The target, a Tat pathway signal sequence domain protein from Ectothiorhodospiraceae (possibly just one domain of it): MLVLTAAGAQPGEVAVELNRLDNRDNGNCRAYMVFENGSDQHFSVFQLDLVLFDGDGIIEQRLAVEAGPLDAGKTVVKLFDIEGLGCDRIGRILLNAVIECRTENGPAEGCTRRTRVSARTETPFFK

The starting design, an 86-residue minibinder: MDDDDYNGFAYVEENGISKYEMMIDDDLFAVIAVPPTDEPTGTLTYWLEDDDGNKLSEEETAPFNKDDKDQIRRIFRKVIKKLEEQ

Structure prediction before any mutation:
């Protein structure tokens, strides 16, 4: 008997969920991102390199997001405005890399590999 | 020990200008602009905006050093501290 389970955050992983996208009256798209730090490390720096595609799969924008600080073992919500691009113009979002992550022990390696992404929106968020 | 007192921020590059934006509240943003330069040091500017991009403050200046990875975070921390004193 095989039971397929969705893996939750494994030890040492960070889960990033695209939870909500709100169109703003000014034409911006406000992203609500949920960060679950499943590790025992505090990240003072956790930089995401995001690539936003339109509905035709063409790159519309590249956005770096500093999500730090992320406290060990905690879940936080961080909000980021995507300027000049309405939410309906975003076909999907790629986490291209975690550009930099830094702990109390200095820069860390392998943060892209240690990061899982998901979405509750119709707009996909993938790595 | 206090380098964790900022919110997260977004970074984009427009016309060679590096622009960093931190949401302080639903209708309040801190913005830092770093002009393009080949020099190792220079000057950046920063100010406050509302949700529509209207400036809410005078522009301030600060030293910029290409090799200082923490300078942006320090400026945002100063802005937050100043607002908390109000």

The site lay mostly on the target's strands. The binder's first strand paired with the target's backbone at A64 and E66, while other parts of the binder reached R24, N26 and R30, the stretch from L79 to E83, and R102. Nothing here was measured: the structures were predicted, and the effect of each replacement was judged from a computed score for the interface.

The first variant, A10→G, had weaker predicted binding than the starting design. A10, in the binder's first strand, had only grazed the target's L63, A64 and V65, and with glycine the complex could not be modelled confidently. Glycine may have loosened a strand that needed to stay extended.

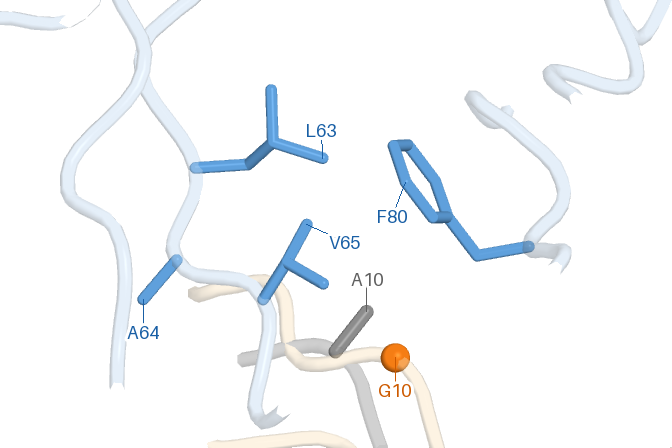
A10→G beside target L63, A64, V65 and F80, with the old side chain gray, the new one orange and the target's residues blue. Only one of the repeated predictions is pictured each time, with dashes for its possible hydrogen bonds; a bond that most other predictions lack is treated as absent in the text.

D4→N, G8→N and E21→Q together were inferior by the score. In the binder's opening loop, D4 had rested against target P69 and G8 had skimmed E66, G68, K78 and F80. E21, in the second strand, had lain against the like-charged target E83. Removing that repulsion might have been expected to help, but the pose became uncertain and no single replacement could be blamed.

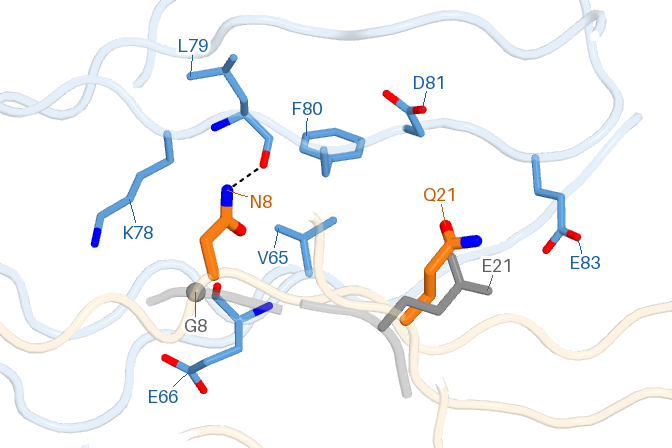
G8→N and E21→Q with target V65, E66, K78, L79, F80, D81 and E83.

With V12→W, E21→R and D51→E, the modelled interface improved. R21 formed a salt bridge with target E83, turning repulsion into attraction, although the binder's K19 lost its own bridge to that residue. The loop residue E51 kept the aspartate's salt bridges to target R24 and R30 and its backbone hydrogen bond to N26. Position 12, in the first strand, traded a marginal contact with target R62 and L63 for one with E83. Elsewhere, binder N7 and D52 engaged target L79 and N26 respectively, and binder D26 let go of R30. The charge reversal was a plausible cause but was not tested alone. All three were carried forward in the best design so far.

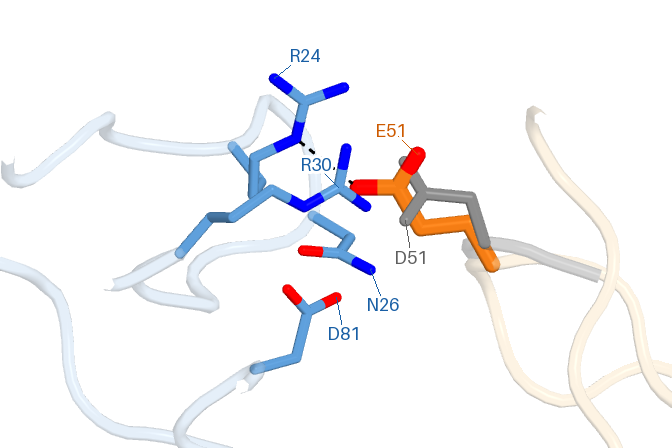
D51→E with target R24, N26, R30 and D81.

Predicted binding was much weaker for D4→T, N7→F and E51→A, and no reliable pose emerged. All were loop positions: D4 had by then only brushed target V76, N7 had leaned on L79, and E51 had bridged R24 and R30. Alanine cannot pair with arginine, which could explain the drop, though the other replacements may have contributed.

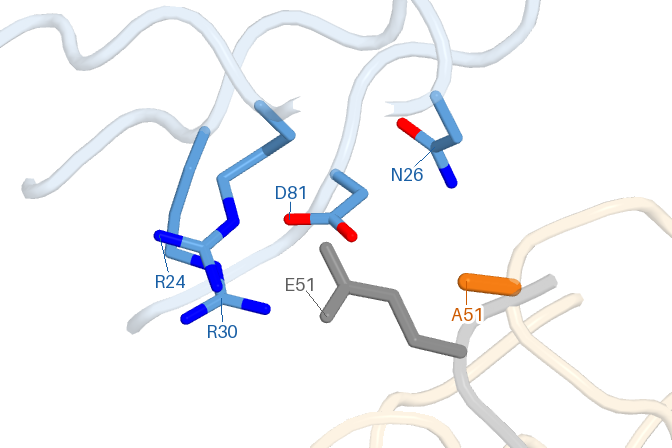
E51→A with target R24, N26, R30 and D81.

F9→M, in the first strand, was inferior by the score. Methionine kept both the backbone hydrogen bond and the packing with target E66, so the contacts did not explain the result. Perhaps the flat, rigid ring covered that surface better than a flexible chain.

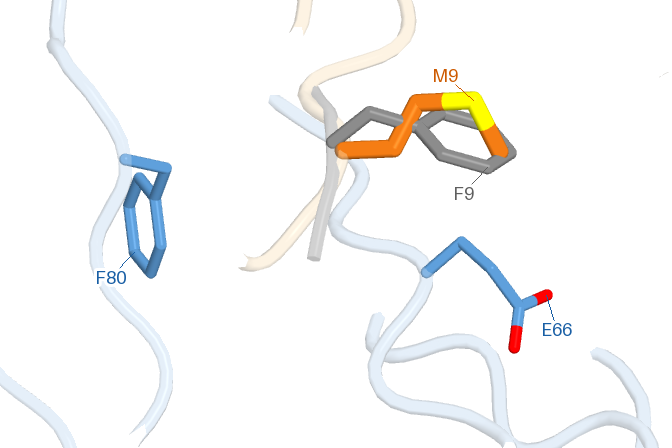
F9→M with target E66 and F80.

The modelled interface deteriorated sharply with D3→S, F29→Y and E51→S. D3, in the opening loop, had hardly reached target P69, and F29, in the third strand, had sat against D81. The new pose was too uncertain to interpret. The acid facing target R24 and R30 had again been removed, but again in company.

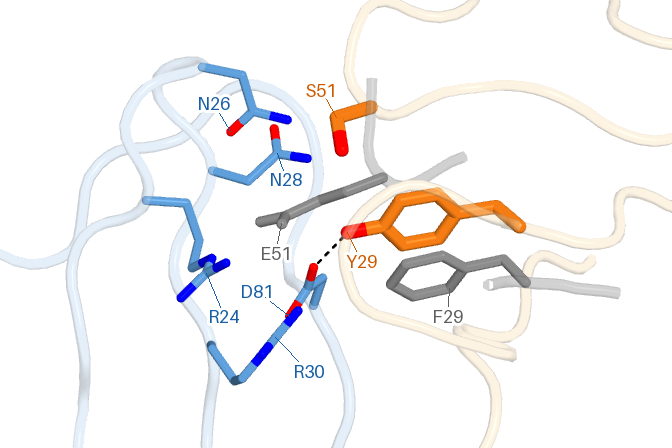
E51→S and F29→Y with target R24, N26, N28, R30 and D81.

Y11→I gave stronger predicted binding and joined the best design so far. Like tyrosine, isoleucine packed against target A64 and hydrogen-bonded to it backbone to backbone. The gain came even though binder D70 lost its salt bridge to target R102. Since no contact was added, one possible reason was that a β-branched side chain favors the strand conformation needed for pairing.

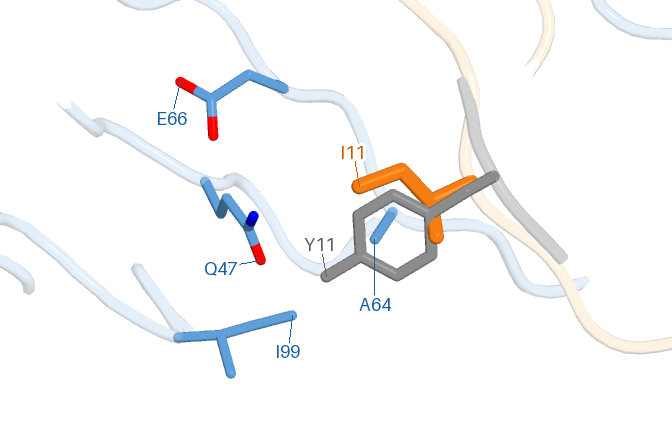
Y11→I with target Q47, A64, E66 and I99.

For M23→K, in the second strand, predicted binding was weaker. Lysine still lay against target R30 and L79, but it put a positive charge beside an arginine and a leucine, probably a poorer fit than neutral methionine. Binder Y6, F29 and D52 lost their contacts with target K78, D81 and N26 respectively, and the return of the bridge from D70 to R102 did not compensate.

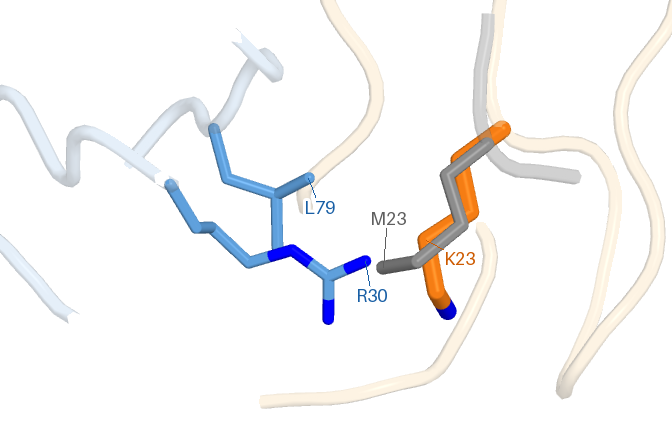
M23→K with target R30 and L79.

M23→P also made the modelled interface deteriorate. Proline reached target L79 but no longer R30, and binder D52 lost its hydrogen bond to N26. Proline is short and fits poorly in strands, so the two variants at this position suggested a need for both length and a nonpolar character.

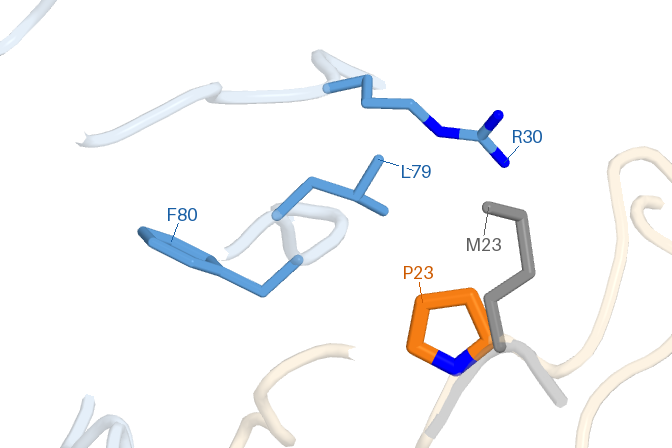
M23→P with target R30, L79 and F80.

The combination of F9→L, I11→V and R21→Q was far inferior by the score and left the binder's placement in doubt. It shrank the first-strand side chains lying on target E66 and A64 and removed the charge that had paired with E83. Any of these could have mattered.

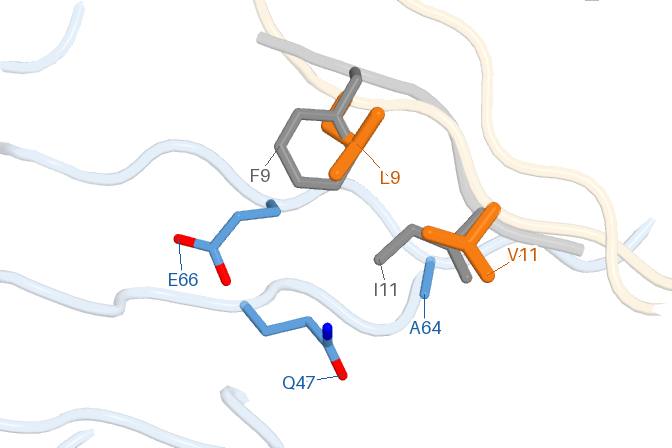
I11→V and F9→L with target Q47, A64 and E66.

Predicted binding weakened with N7→V. Asparagine had packed against target L79, whereas valine made only glancing contact with K78 and L79. Binder G8 gained a backbone hydrogen bond to L79, but Y6 lost one to K78, so the branched side chain may have shifted the loop unfavorably.

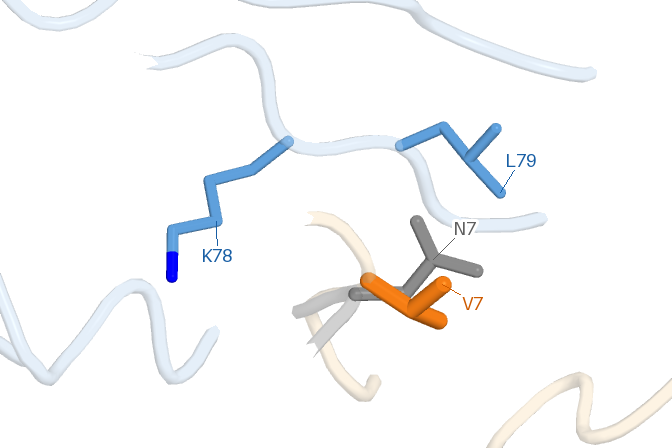
N7→V with target K78 and L79.

E49→R, in the fourth strand, was superior by the score and was kept in the best design so far. The glutamate had sat near target E83, like charge against like, and arginine formed a salt bridge there instead. Binder N7 also settled against target K78 and hydrogen-bonded to the backbone of L79, and A10 packed on L63, while W12 lost its packing with E83. As a single replacement, this was the clearest evidence that E83 favored a positive partner.

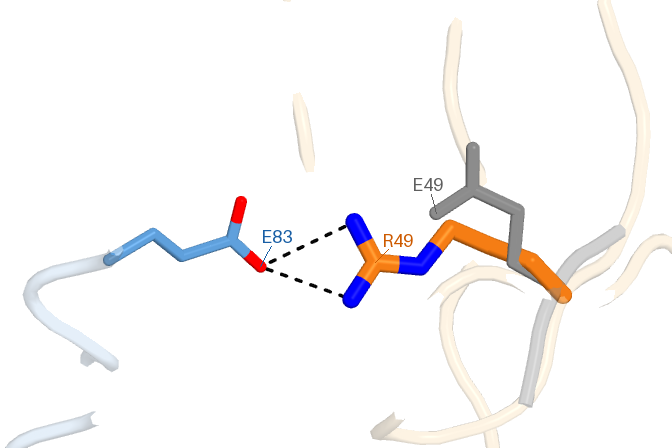
E49→R with target E83.

N7→G left predicted binding about the same. The loop gave up its hydrogen bond to target L79 and most of its contact with K78, while binder I11 picked up packing with Q47. The asparagine's contacts thus seemed dispensable, and valine's earlier cost may have come from its shape. N7 was retained.

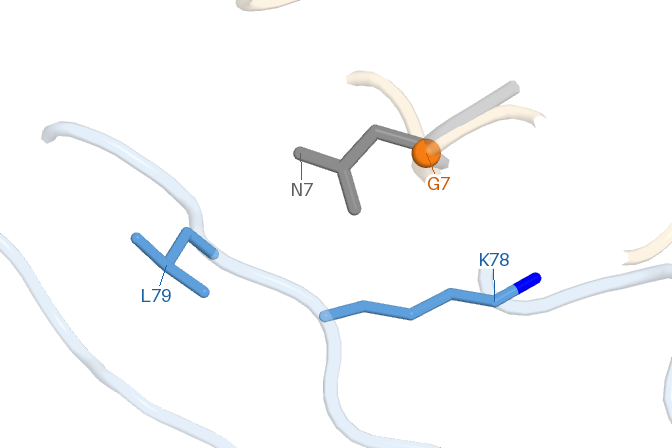
N7→G with target K78 and L79.

D26→E was essentially level by the score and was not adopted. By this point the loop aspartate had regained its salt bridge and backbone hydrogen bond to target R30, and glutamate kept only the hydrogen bond. Binder N7 and A10 also lost their contacts with target K78, L79 and L63, which suggested that none of these interactions was decisive.

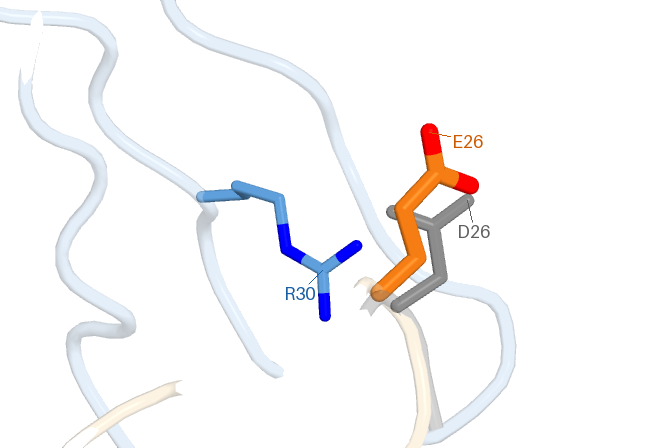
D26→E with target R30.

With R49→N, E51→K and K69→E, the modelled interface deteriorated greatly. N49 lost the bridge to target E83 and found no lasting partner. K51 kept the backbone hydrogen bond to N26 but lost the bridges to R24 and R30, as expected of a base facing arginines. The loop residue E69 did turn a repulsion with target R102 into a salt bridge, but any benefit was apparently outweighed. Packing by binder N7, A10 and M23 was also reduced.

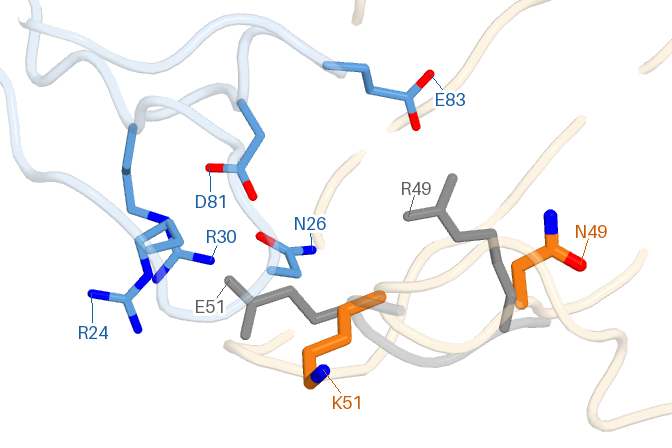
E51→K and R49→N with target R24, N26, R30, D81 and E83.

Predicted binding was little changed by D52→N, and the aspartate stayed. Either loop residue hydrogen-bonded to target N26, so that contact appeared to need no charge.

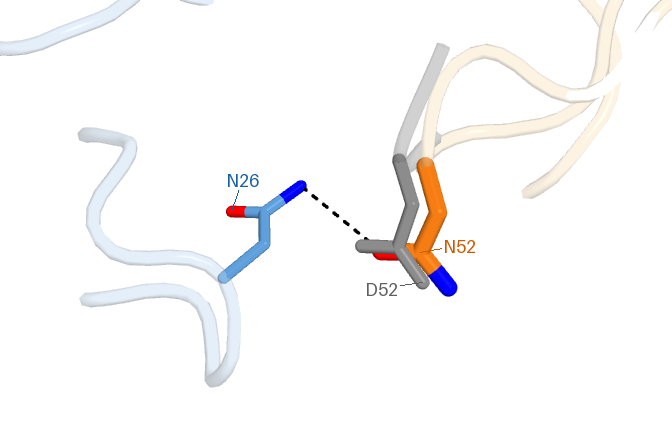
D52→N with target N26.

The best design overall carried Y11→I, V12→W, E21→R, E49→R and D51→E. Its modelled interface was confident, and its predicted binding was far stronger than at the start.

Its sequence: MDDDDYNGFAIWEENGISKYRMMIDDDLFAVIAVPPTDEPTGTLTYWLRDEDGNKLSEEETAPFNKDDKDQIRRIFRKVIKKLEEQ

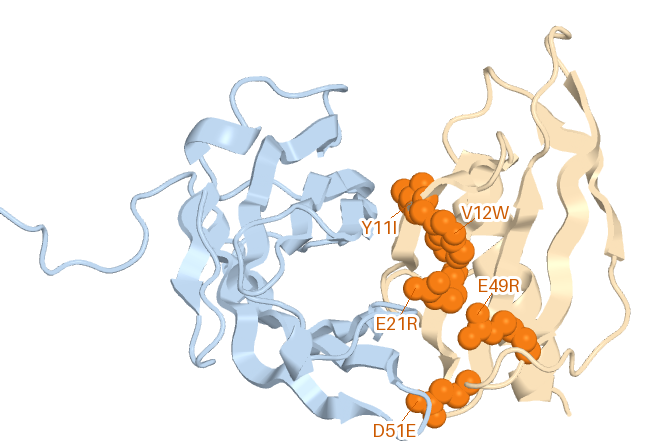
The whole final complex, with the target pale blue, the binder pale orange and the side chains that differ from the start as orange spheres.

Overall, the predictions favored a binder that paired a strand with the target's A64 and E66 and matched the charges nearby. In that strand they preferred phenylalanine to methionine at 9, alanine to glycine at 10, and isoleucine to tyrosine at 11. Target E83 was best met by arginine at binder 49 and probably at 21. Target R24 and R30 appeared to want an acid at 51: every variant lacking one was far inferior by the score, although each carried other replacements too. Against target R30 and L79, the long, nonpolar M23 was favored. There was more latitude at the edges, where G7, E26 and N52 were each tolerated. The predictions argued against acids facing E83, lysine or proline at 23, valine at 7, and probably any neutral or positive residue at 51.